Substitutions in a nanobody designed against PTS lactose/cellobiose transporter subunit IIA

The target is PTS lactose/cellobiose transporter subunit IIA from Erysipelotrichaceae.

Target sequence: MNKEECQLIACSVIANAGSAYDCFISAVKEADKGAFEAAENLMKNGDEYLLNAHRAQTDLLNAEMRGEEIPIGILMVHAQDHFMHAMTYKQSAADLIRLYKKMEGVKE

Starting nanobody, numbered sequentially rather than by an antibody scheme: QVQLQESGGGLVQPGGSLRLSCAASGDIPSDLIVGWYRQSPGKQRELVATIASNGATYHVYSVKGRFTISRENAKNAWYLQMNSLKPEDTGVYYCHAVSLSQPGSWGQGTQVTVSS

Predicted starting complex, target first:
């Protein structure tokens, strides 16, 4: 695997992580409005983006374990930071949505 | 193996717009990640924007807000909409596609020249 191929994969991780983060941000905004079904759907969409990012990382790991040389540069490190950021915010978004439900008196 | 053909380059004044197209043919994997690269005279080819197989996009900081990568699945085509063009955007623009099922592929390139 060459440098440009790894760049595209790293950028795919960044793109999917960014889209996941956008979904989680939007989910919180919908919950703030009381739109909890929309918020849940956005959380599910964000999870799908995270799954795609995780799959790309797993494929690279498996290729390295098979003995392929995977050129790792700063862009790949940056991609991991974006992925972990989106993963971490998912939990915060879920907690915020739960708080909005309690404030609206939605099921305990 | 996927084959890629770029089109849409040309000469444009600063502040102008162009839309580049990348058409795929041959054996087209469903997991393609597509990127636009550019090569300015005397420089190395550099990434500009990426679109993943599920449509998620990434743009480098120098073009963010001015360029937009997109795709049209029905036509097996990807696009780069370039707005607010600057002289430093001058170069040969290449479409690059990567999948886990085949070696990466490059188009032949299309020239973009931003000049008054």
């Amino acid at each position: 695997m060459n440098k440009e191929e790894c760049q595209l994969i790293a950028c795919s991780v960044i793109a999917n992580a960014g889209s996941a983060y956008d979904c989680f941000i939007s989910a919180v905004k919908e919950a703030d409005k009381g739109a909890f079904e929309a918020a849940e759907n956005l959380m599910k969409n964000g999870d799908e983006y995270l799954l795609n990012a995780h799959r790309a990382q797993t494929d690279l790991l498996n290729a390295e374990m098979r003995g392929e040389e995977i050129p790792i540069g700063i862009l790949m490190v940056h991609a991991q930071d974006h992925f972990m950021h989106a993963m971490t915010y998912k939990q915060s978004a879920a907690d915020l949505i739960r708080l909005y439900k309690k404030m609206e008196g939605v099921k305990e | 193996q996927v084959q890629l053909q770029e089109s849409g380059g040309g000469l444009v004044q600063p502040g102008g717009s162009l839309r580049l197209s990348c058409a795929a043919s041959g054996d087209i994997p469903s997991d393609l990640i597509v990127g636009w690269y550019r090569q300015s005279p005397g420089k190395q080819r550099e990434l500009v924007a990426t679109i993943a197989s599920n449509g998620a996009t990434y743009h480098v900081y120098s073009v963010k807000g001015r360029f937009t990568i997109s795709r049209e699945n029905a036509k097996n085509a990807w696009y780069l909409q370039m707005n607010s063009l600057k002289p430093e955007d001058t170069g040969v623009y290449y479409c690059h596609a990567v999948s886990l099922s085949q070696p990466g592929s490059w188009g032949q390139g299309t020239q973009v020249t931003v000049s008054s």

All structures and binding effects described here are computed predictions, not measurements.

The variant with tyrosine in place of nanobody Asn54 and valine in place of Gly104 is predicted to bind far worse than the starting design, which is retained. Originally, Asn54 in CDR2 hydrogen-bonds to target Asn16 and rests against target Asn52, while the backbone of Gly104 in CDR3 hydrogen-bonds to target Glu5. The variant has no reliable placement on the target, and the loss cannot be assigned to either substitution.

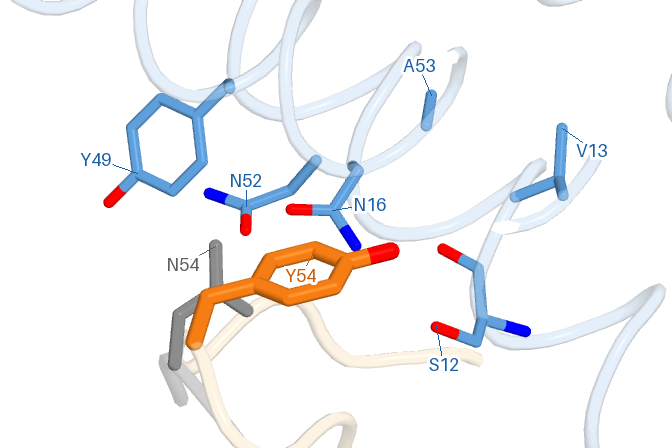
Tyrosine in place of Asn54, overlaid on the earlier pose near target Asn16, Tyr49 and Asn52, with the old side chain gray, the new one orange and target residues blue. Only one of the repeated predictions is pictured each time, with dashes for its possible hydrogen bonds; the discussion ignores those that don't recur across predictions.

With threonine in place of Ile33, the predicted interaction is greatly weakened, and the substitution is dropped. This CDR1 isoleucine lies against Leu8, Ile9 and Ser12, a largely hydrophobic patch on a target helix. No dependable complex emerges with threonine, which is smaller and more polar and probably covers the patch less well.

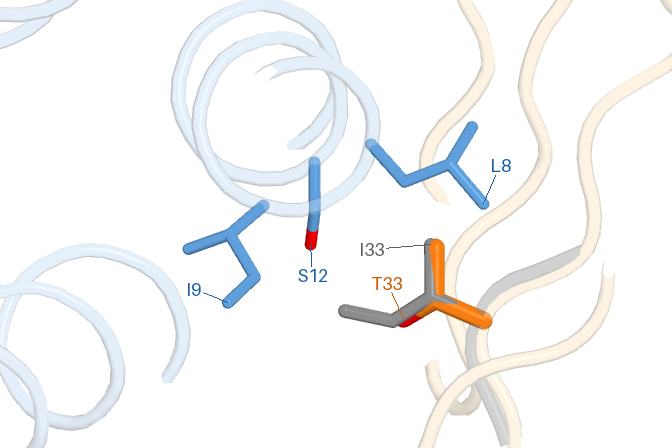
Threonine in place of Ile33, overlaid on the earlier pose beside target Leu8, Ile9 and Ser12.

The predicted affinity conferred by arginine in place of Gly104 trails that of the starting design, so glycine stays. Although arginine could in principle pair with target Glu5, the binding geometry becomes uncertain. A long side chain may be hard to accommodate where the CDR3 backbone comes close enough to hydrogen-bond to that glutamate.

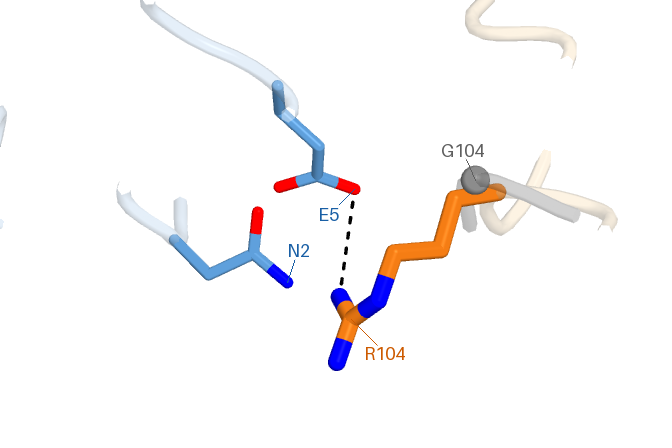
Arginine in place of Gly104, with target Asn2 and Glu5.

Against the target, the variant with tyrosine in place of Gly35 is predicted to perform far worse than the starting design, and it is set aside. Gly35, in CDR1, only grazes target Leu8, and the tyrosine variant finds no well-defined position. Nanobody Ile33 and Tyr37 already flank that leucine, so there is probably no room for an aromatic ring.

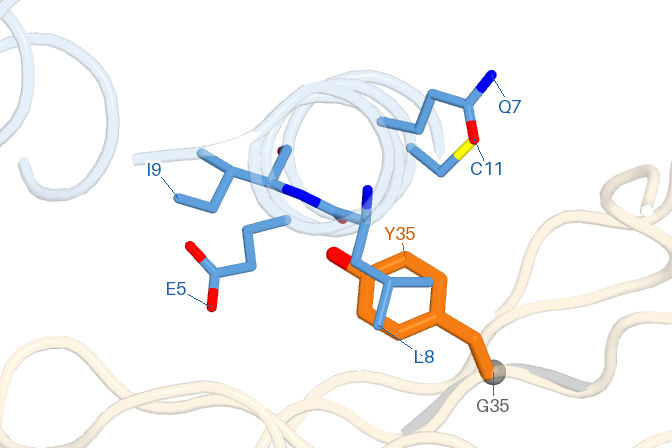
Tyrosine in place of Gly35, overlaid on the earlier pose near target Gln7, Leu8 and Cys11.

The variant with tyrosine in place of nanobody Ala52 is expected to bind far worse than the starting design and is not kept. This CDR2 alanine makes only marginal contact with target Ser12 and Asn16. With tyrosine the complex cannot be modelled reliably, which suggests that the light contact does not signal a cavity large enough for a ring.

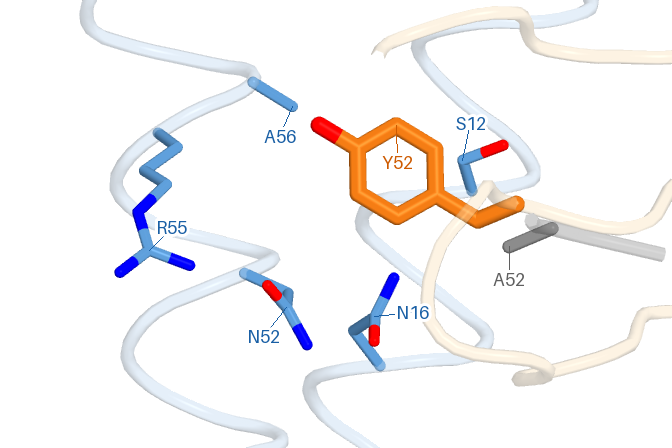
Tyrosine in place of Ala52, with target Ser12, Asn16, Asn52 and Arg55.

With arginine in place of the same Ala52, the computed interaction is also much weakened, and alanine is retained. Arginine is flexible and could donate hydrogen bonds to target Ser12 or Asn16, yet no credible arrangement results. Two chemically different large residues fare similarly here, pointing to size as the likely problem.

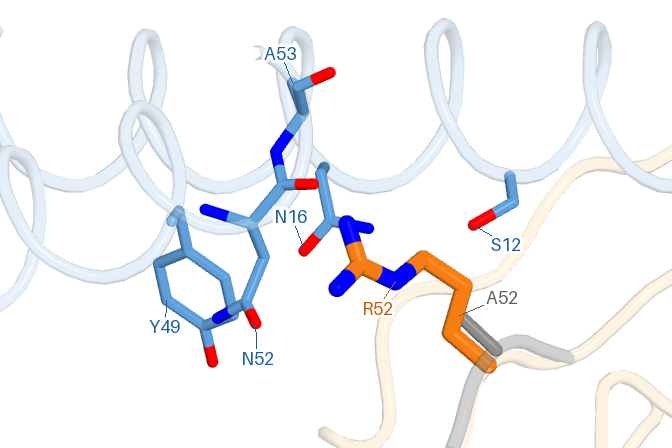
Arginine in place of Ala52, overlaid on the earlier pose near target Ser12, Asn16 and Tyr49.

The modelled affinity conferred by asparagine in place of Ile33 falls below that of the starting design, which remains the best design so far. A polar amide is presumably a poor partner for target Leu8 and Ile9, and the placement is again uncertain. The contacts do not explain why asparagine costs less than threonine.

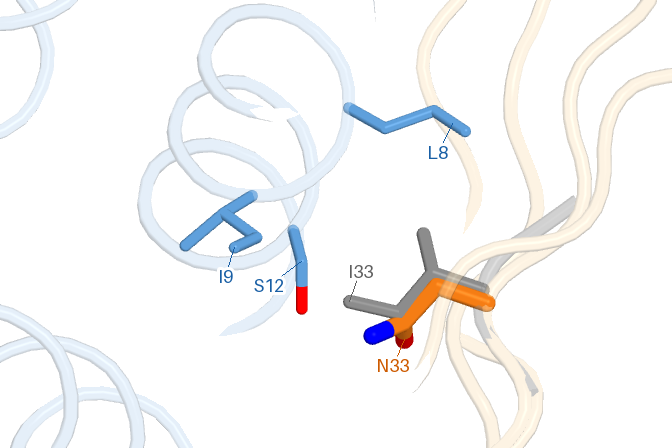
Asparagine in place of Ile33, with target Leu8, Ile9 and Ser12.

The variant with arginine in place of Ala56 is predicted to perform far worse than the starting design and is discarded. The methyl group of this CDR2 alanine nestles against target Ala15, Asn16 and Tyr49. The arginine variant adopts no trustworthy binding mode, plausibly because a long, charged side chain does not fit so close to the target's helices.

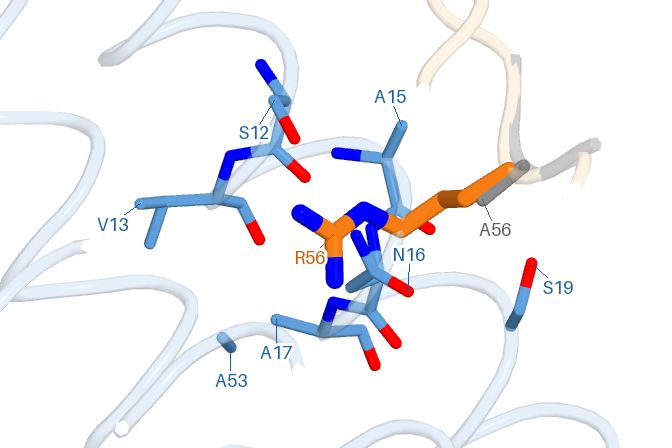
Arginine in place of Ala56, overlaid on the earlier pose near target Ala15, Asn16 and Ser19.

The variant with glutamate in place of Ile33 and tyrosine in place of Pro103 is predicted to bind far worse than the starting design, and neither substitution is kept. Pro103, in CDR3, only brushes target Glu5, and the variant's own contacts cannot be established. A charge against target Leu8 and Ile9 is likely to be costly, in line with the other polar residues at position 33, but losing the proline could also alter the loop.

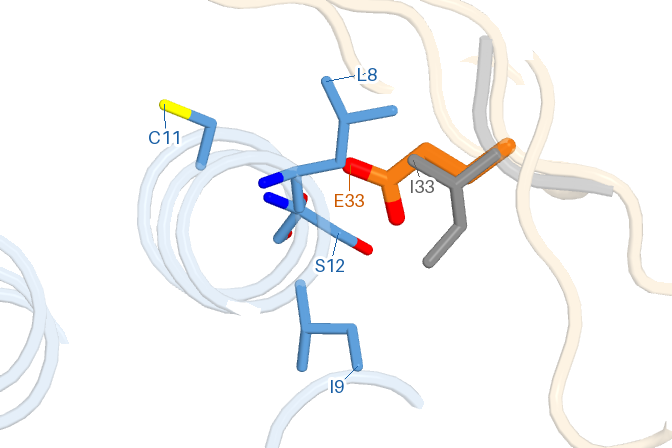
Glutamate in place of Ile33, overlaid on the earlier pose beside target Leu8, Ile9 and Ser12.

With threonine in place of Gly35 and phenylalanine in place of Val98, the predicted interaction is greatly weakened, and both are dropped. Val98, in CDR3, sits against target Glu5, Leu8 and Ile9. Both substitutions add bulk around target Leu8, and the variant has no settled orientation. Crowding is a reasonable inference, though the two effects cannot be separated.

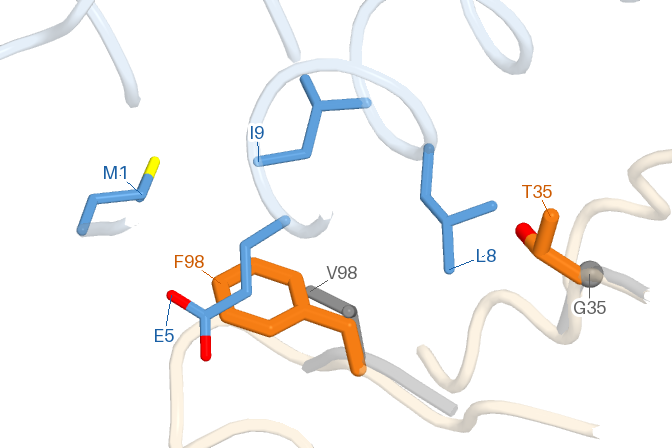
Phenylalanine in place of Val98 and threonine in place of Gly35, overlaid on the earlier pose near target Glu5, Leu8 and Ile9.

The computed affinity conferred by valine in place of Ala56 together with phenylalanine in place of Val98 trails that of the starting design, which still stands. Val56 keeps the alanine's contacts with target Ala15, Asn16 and Tyr49. Phe98 retains target Glu5 and Ile9 and reaches Met1, but gives up Leu8. Elsewhere, nanobody Ile33 loses target Ser12, and framework Leu47 loses target Cys11. The larger residues may shift the nanobody along the helix or lift it slightly, although neither is tested alone.

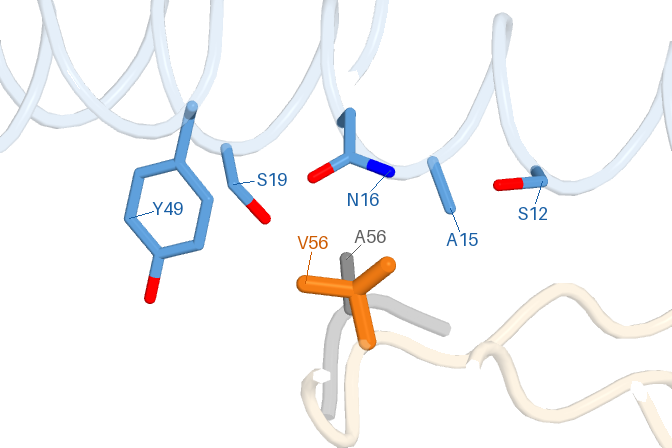
Valine in place of Ala56, with target Ala15, Asn16 and Tyr49.

The variant with tryptophan in place of Tyr58 is predicted to perform better than the starting design, and it becomes the best design so far. This CDR2 position contacts target Cys11 and Ile14 both before and after the substitution, and nanobody Leu47 now also reaches target Leu8. The broader indole ring probably covers these nonpolar side chains more fully while preserving the aromatic character of the position.

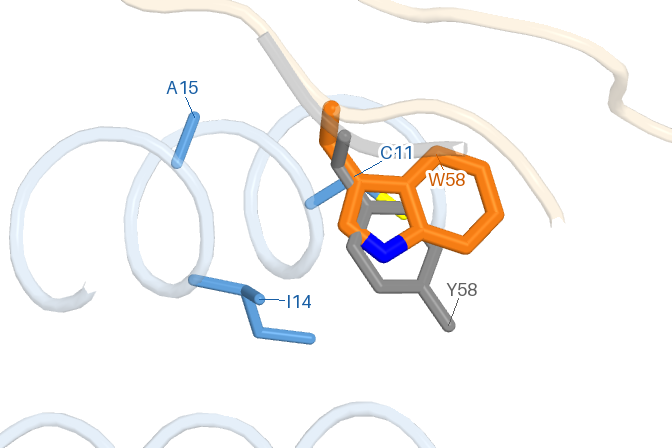
Tryptophan in place of Tyr58, with target Cys11, Ile14 and Ala15.

The variant that adds leucine in place of Asn54 and serine in place of Gly104 is predicted to bind better than the Trp58 design, and all three substitutions are carried forward. Leu54 gives up the hydrogen bond to target Asn16 but lies against target Glu48 and Tyr49 as well as Asn52. Ser104 both hydrogen-bonds to target Glu5 and rests against it, where glycine offered only a backbone bond.

The surrounding contacts also shift. Nanobody Ser53 gains a hydrogen bond to target Asn52, Thr50 reaches target Ser12, and His96 moves from target Leu8 to Glu4, while Tyr37 loses target Leu8 and its hydrogen bond to Gln7. Leucine plausibly suits the ring of Tyr49, and a small hydroxyl suits the carboxylate of Glu5, but the gain can be credited only to the pair.

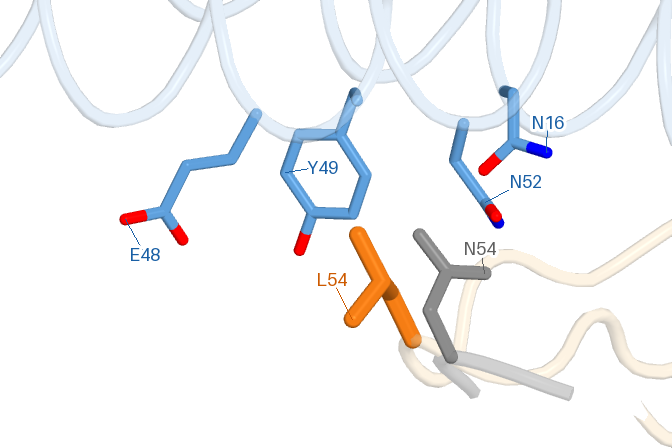
Leucine in place of Asn54, with target Asn16, Glu48, Tyr49 and Asn52.

With leucine in place of Gly35, the modelled interaction is much weaker than in the best design so far, and glycine is kept. Leucine would seem a natural partner for target Leu8, but the variant cannot be positioned with any certainty. Every variant with a side chain at position 35 fares poorly, suggesting that the target's leucine needs this space or that the nanobody's fold depends on glycine here.

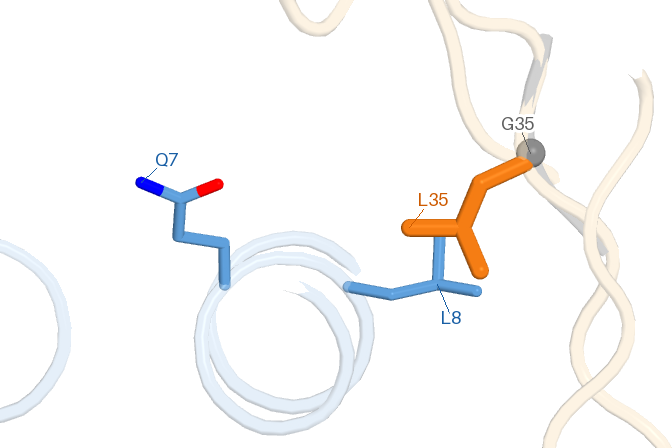
Leucine in place of Gly35, overlaid on the earlier pose near target Gln7 and Leu8.

The predicted affinity conferred by tyrosine in place of Leu54 and tryptophan in place of Leu100 falls far short of that of the best design so far, and both are rejected. In CDR3, Leu100 touches only target Asp59, whereas Trp100 also hydrogen-bonds to it and reaches target Met1, Ile9 and Leu60. Tyr54, however, keeps only target Asn52, losing Glu48 and Tyr49, and the hydrogen bond from nanobody Ser53 disappears. The losses in CDR2 may outweigh the gains in CDR3. Both variants containing Tyr54 do badly, but each carries a second substitution, so the cause remains open.

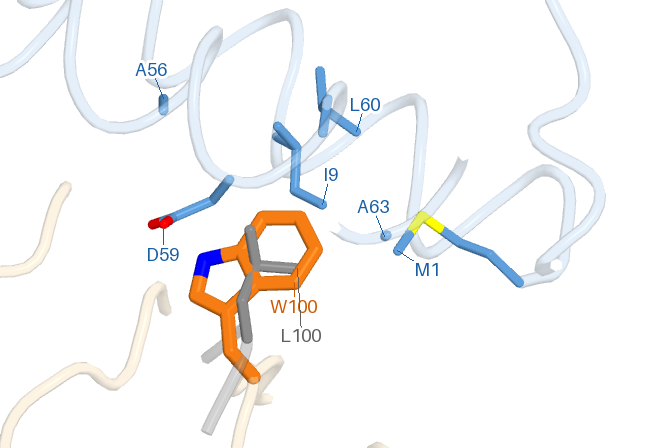
Tryptophan in place of Leu100, with target Met1, Ile9, Asp59 and Leu60.

The variant with isoleucine in place of Val34 is predicted to perform on par with the best design so far, and valine is retained. Either residue at this CDR1 position makes only glancing contact with target Leu8, so the extra carbon probably adds little to the interface.

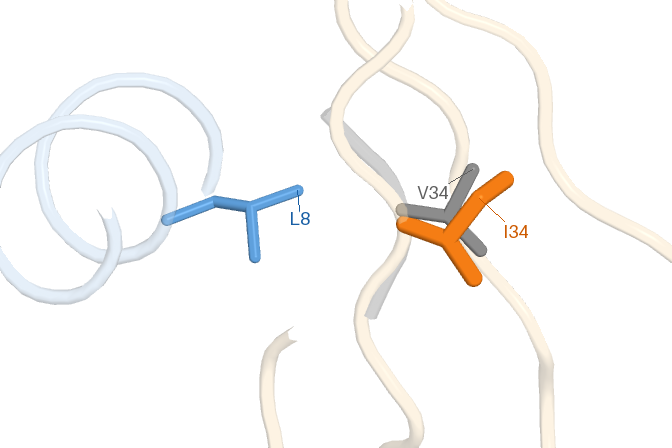
Isoleucine in place of Val34, with target Leu8.

The best design overall carries Leu54, Trp58 and Ser104. It is predicted to bind far better than the starting design, although its modelled interface is only moderately certain.

Final nanobody: QVQLQESGGGLVQPGGSLRLSCAASGDIPSDLIVGWYRQSPGKQRELVATIASLGATWHVYSVKGRFTISRENAKNAWYLQMNSLKPEDTGVYYCHAVSLSQPSSWGQGTQVTVSS

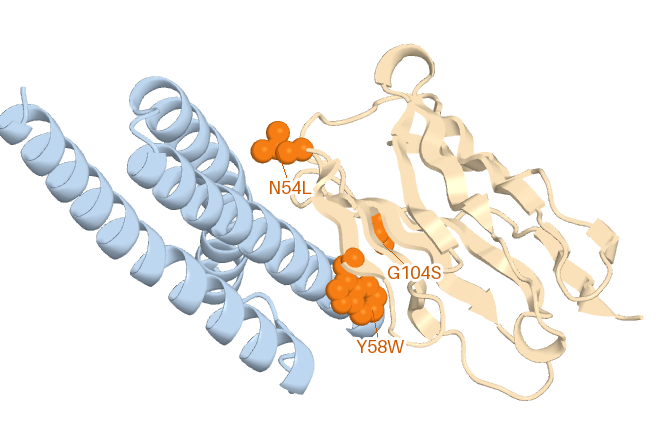
The final complex, with the target pale blue, the nanobody pale orange and the side chains that differ from the start as orange spheres.

The predictions favor a close, largely hydrophobic fit along the target helix that runs through Leu8, Ile9, Cys11, Ser12, Ile14 and Ala15. Nanobody Ile33, Leu47, Thr50 and Val98 cover the stretch from Leu8 to Ser12, and tryptophan is preferred to tyrosine at position 58, over target Cys11 and Ile14. The small residues Gly35, Ala52 and Ala56 appear to permit this close approach. Leucine at position 54, against target Glu48, Tyr49 and Asn52, and serine at 104, bonded to target Glu5, are favored as a pair.

Polar contacts complete the modelled interface. Target Glu4 forms a salt bridge with framework Arg45 and accepts a backbone hydrogen bond from Tyr37, with His96 and Trp106 alongside, while nanobody Ser53 bonds to target Asn52. Nanobody Asp31 lies near the like charge of target Asp59, a possible liability that is untested.

The predictions disfavor polar residues at position 33, added bulk at 35 and 52, and arginine at 56 or 104. Tyr54 and Phe98 appear only in poorer variants, though never alone. On this target, neither a lightly touching residue nor a longer set of contacts is a dependable sign that a larger side chain will improve predicted binding.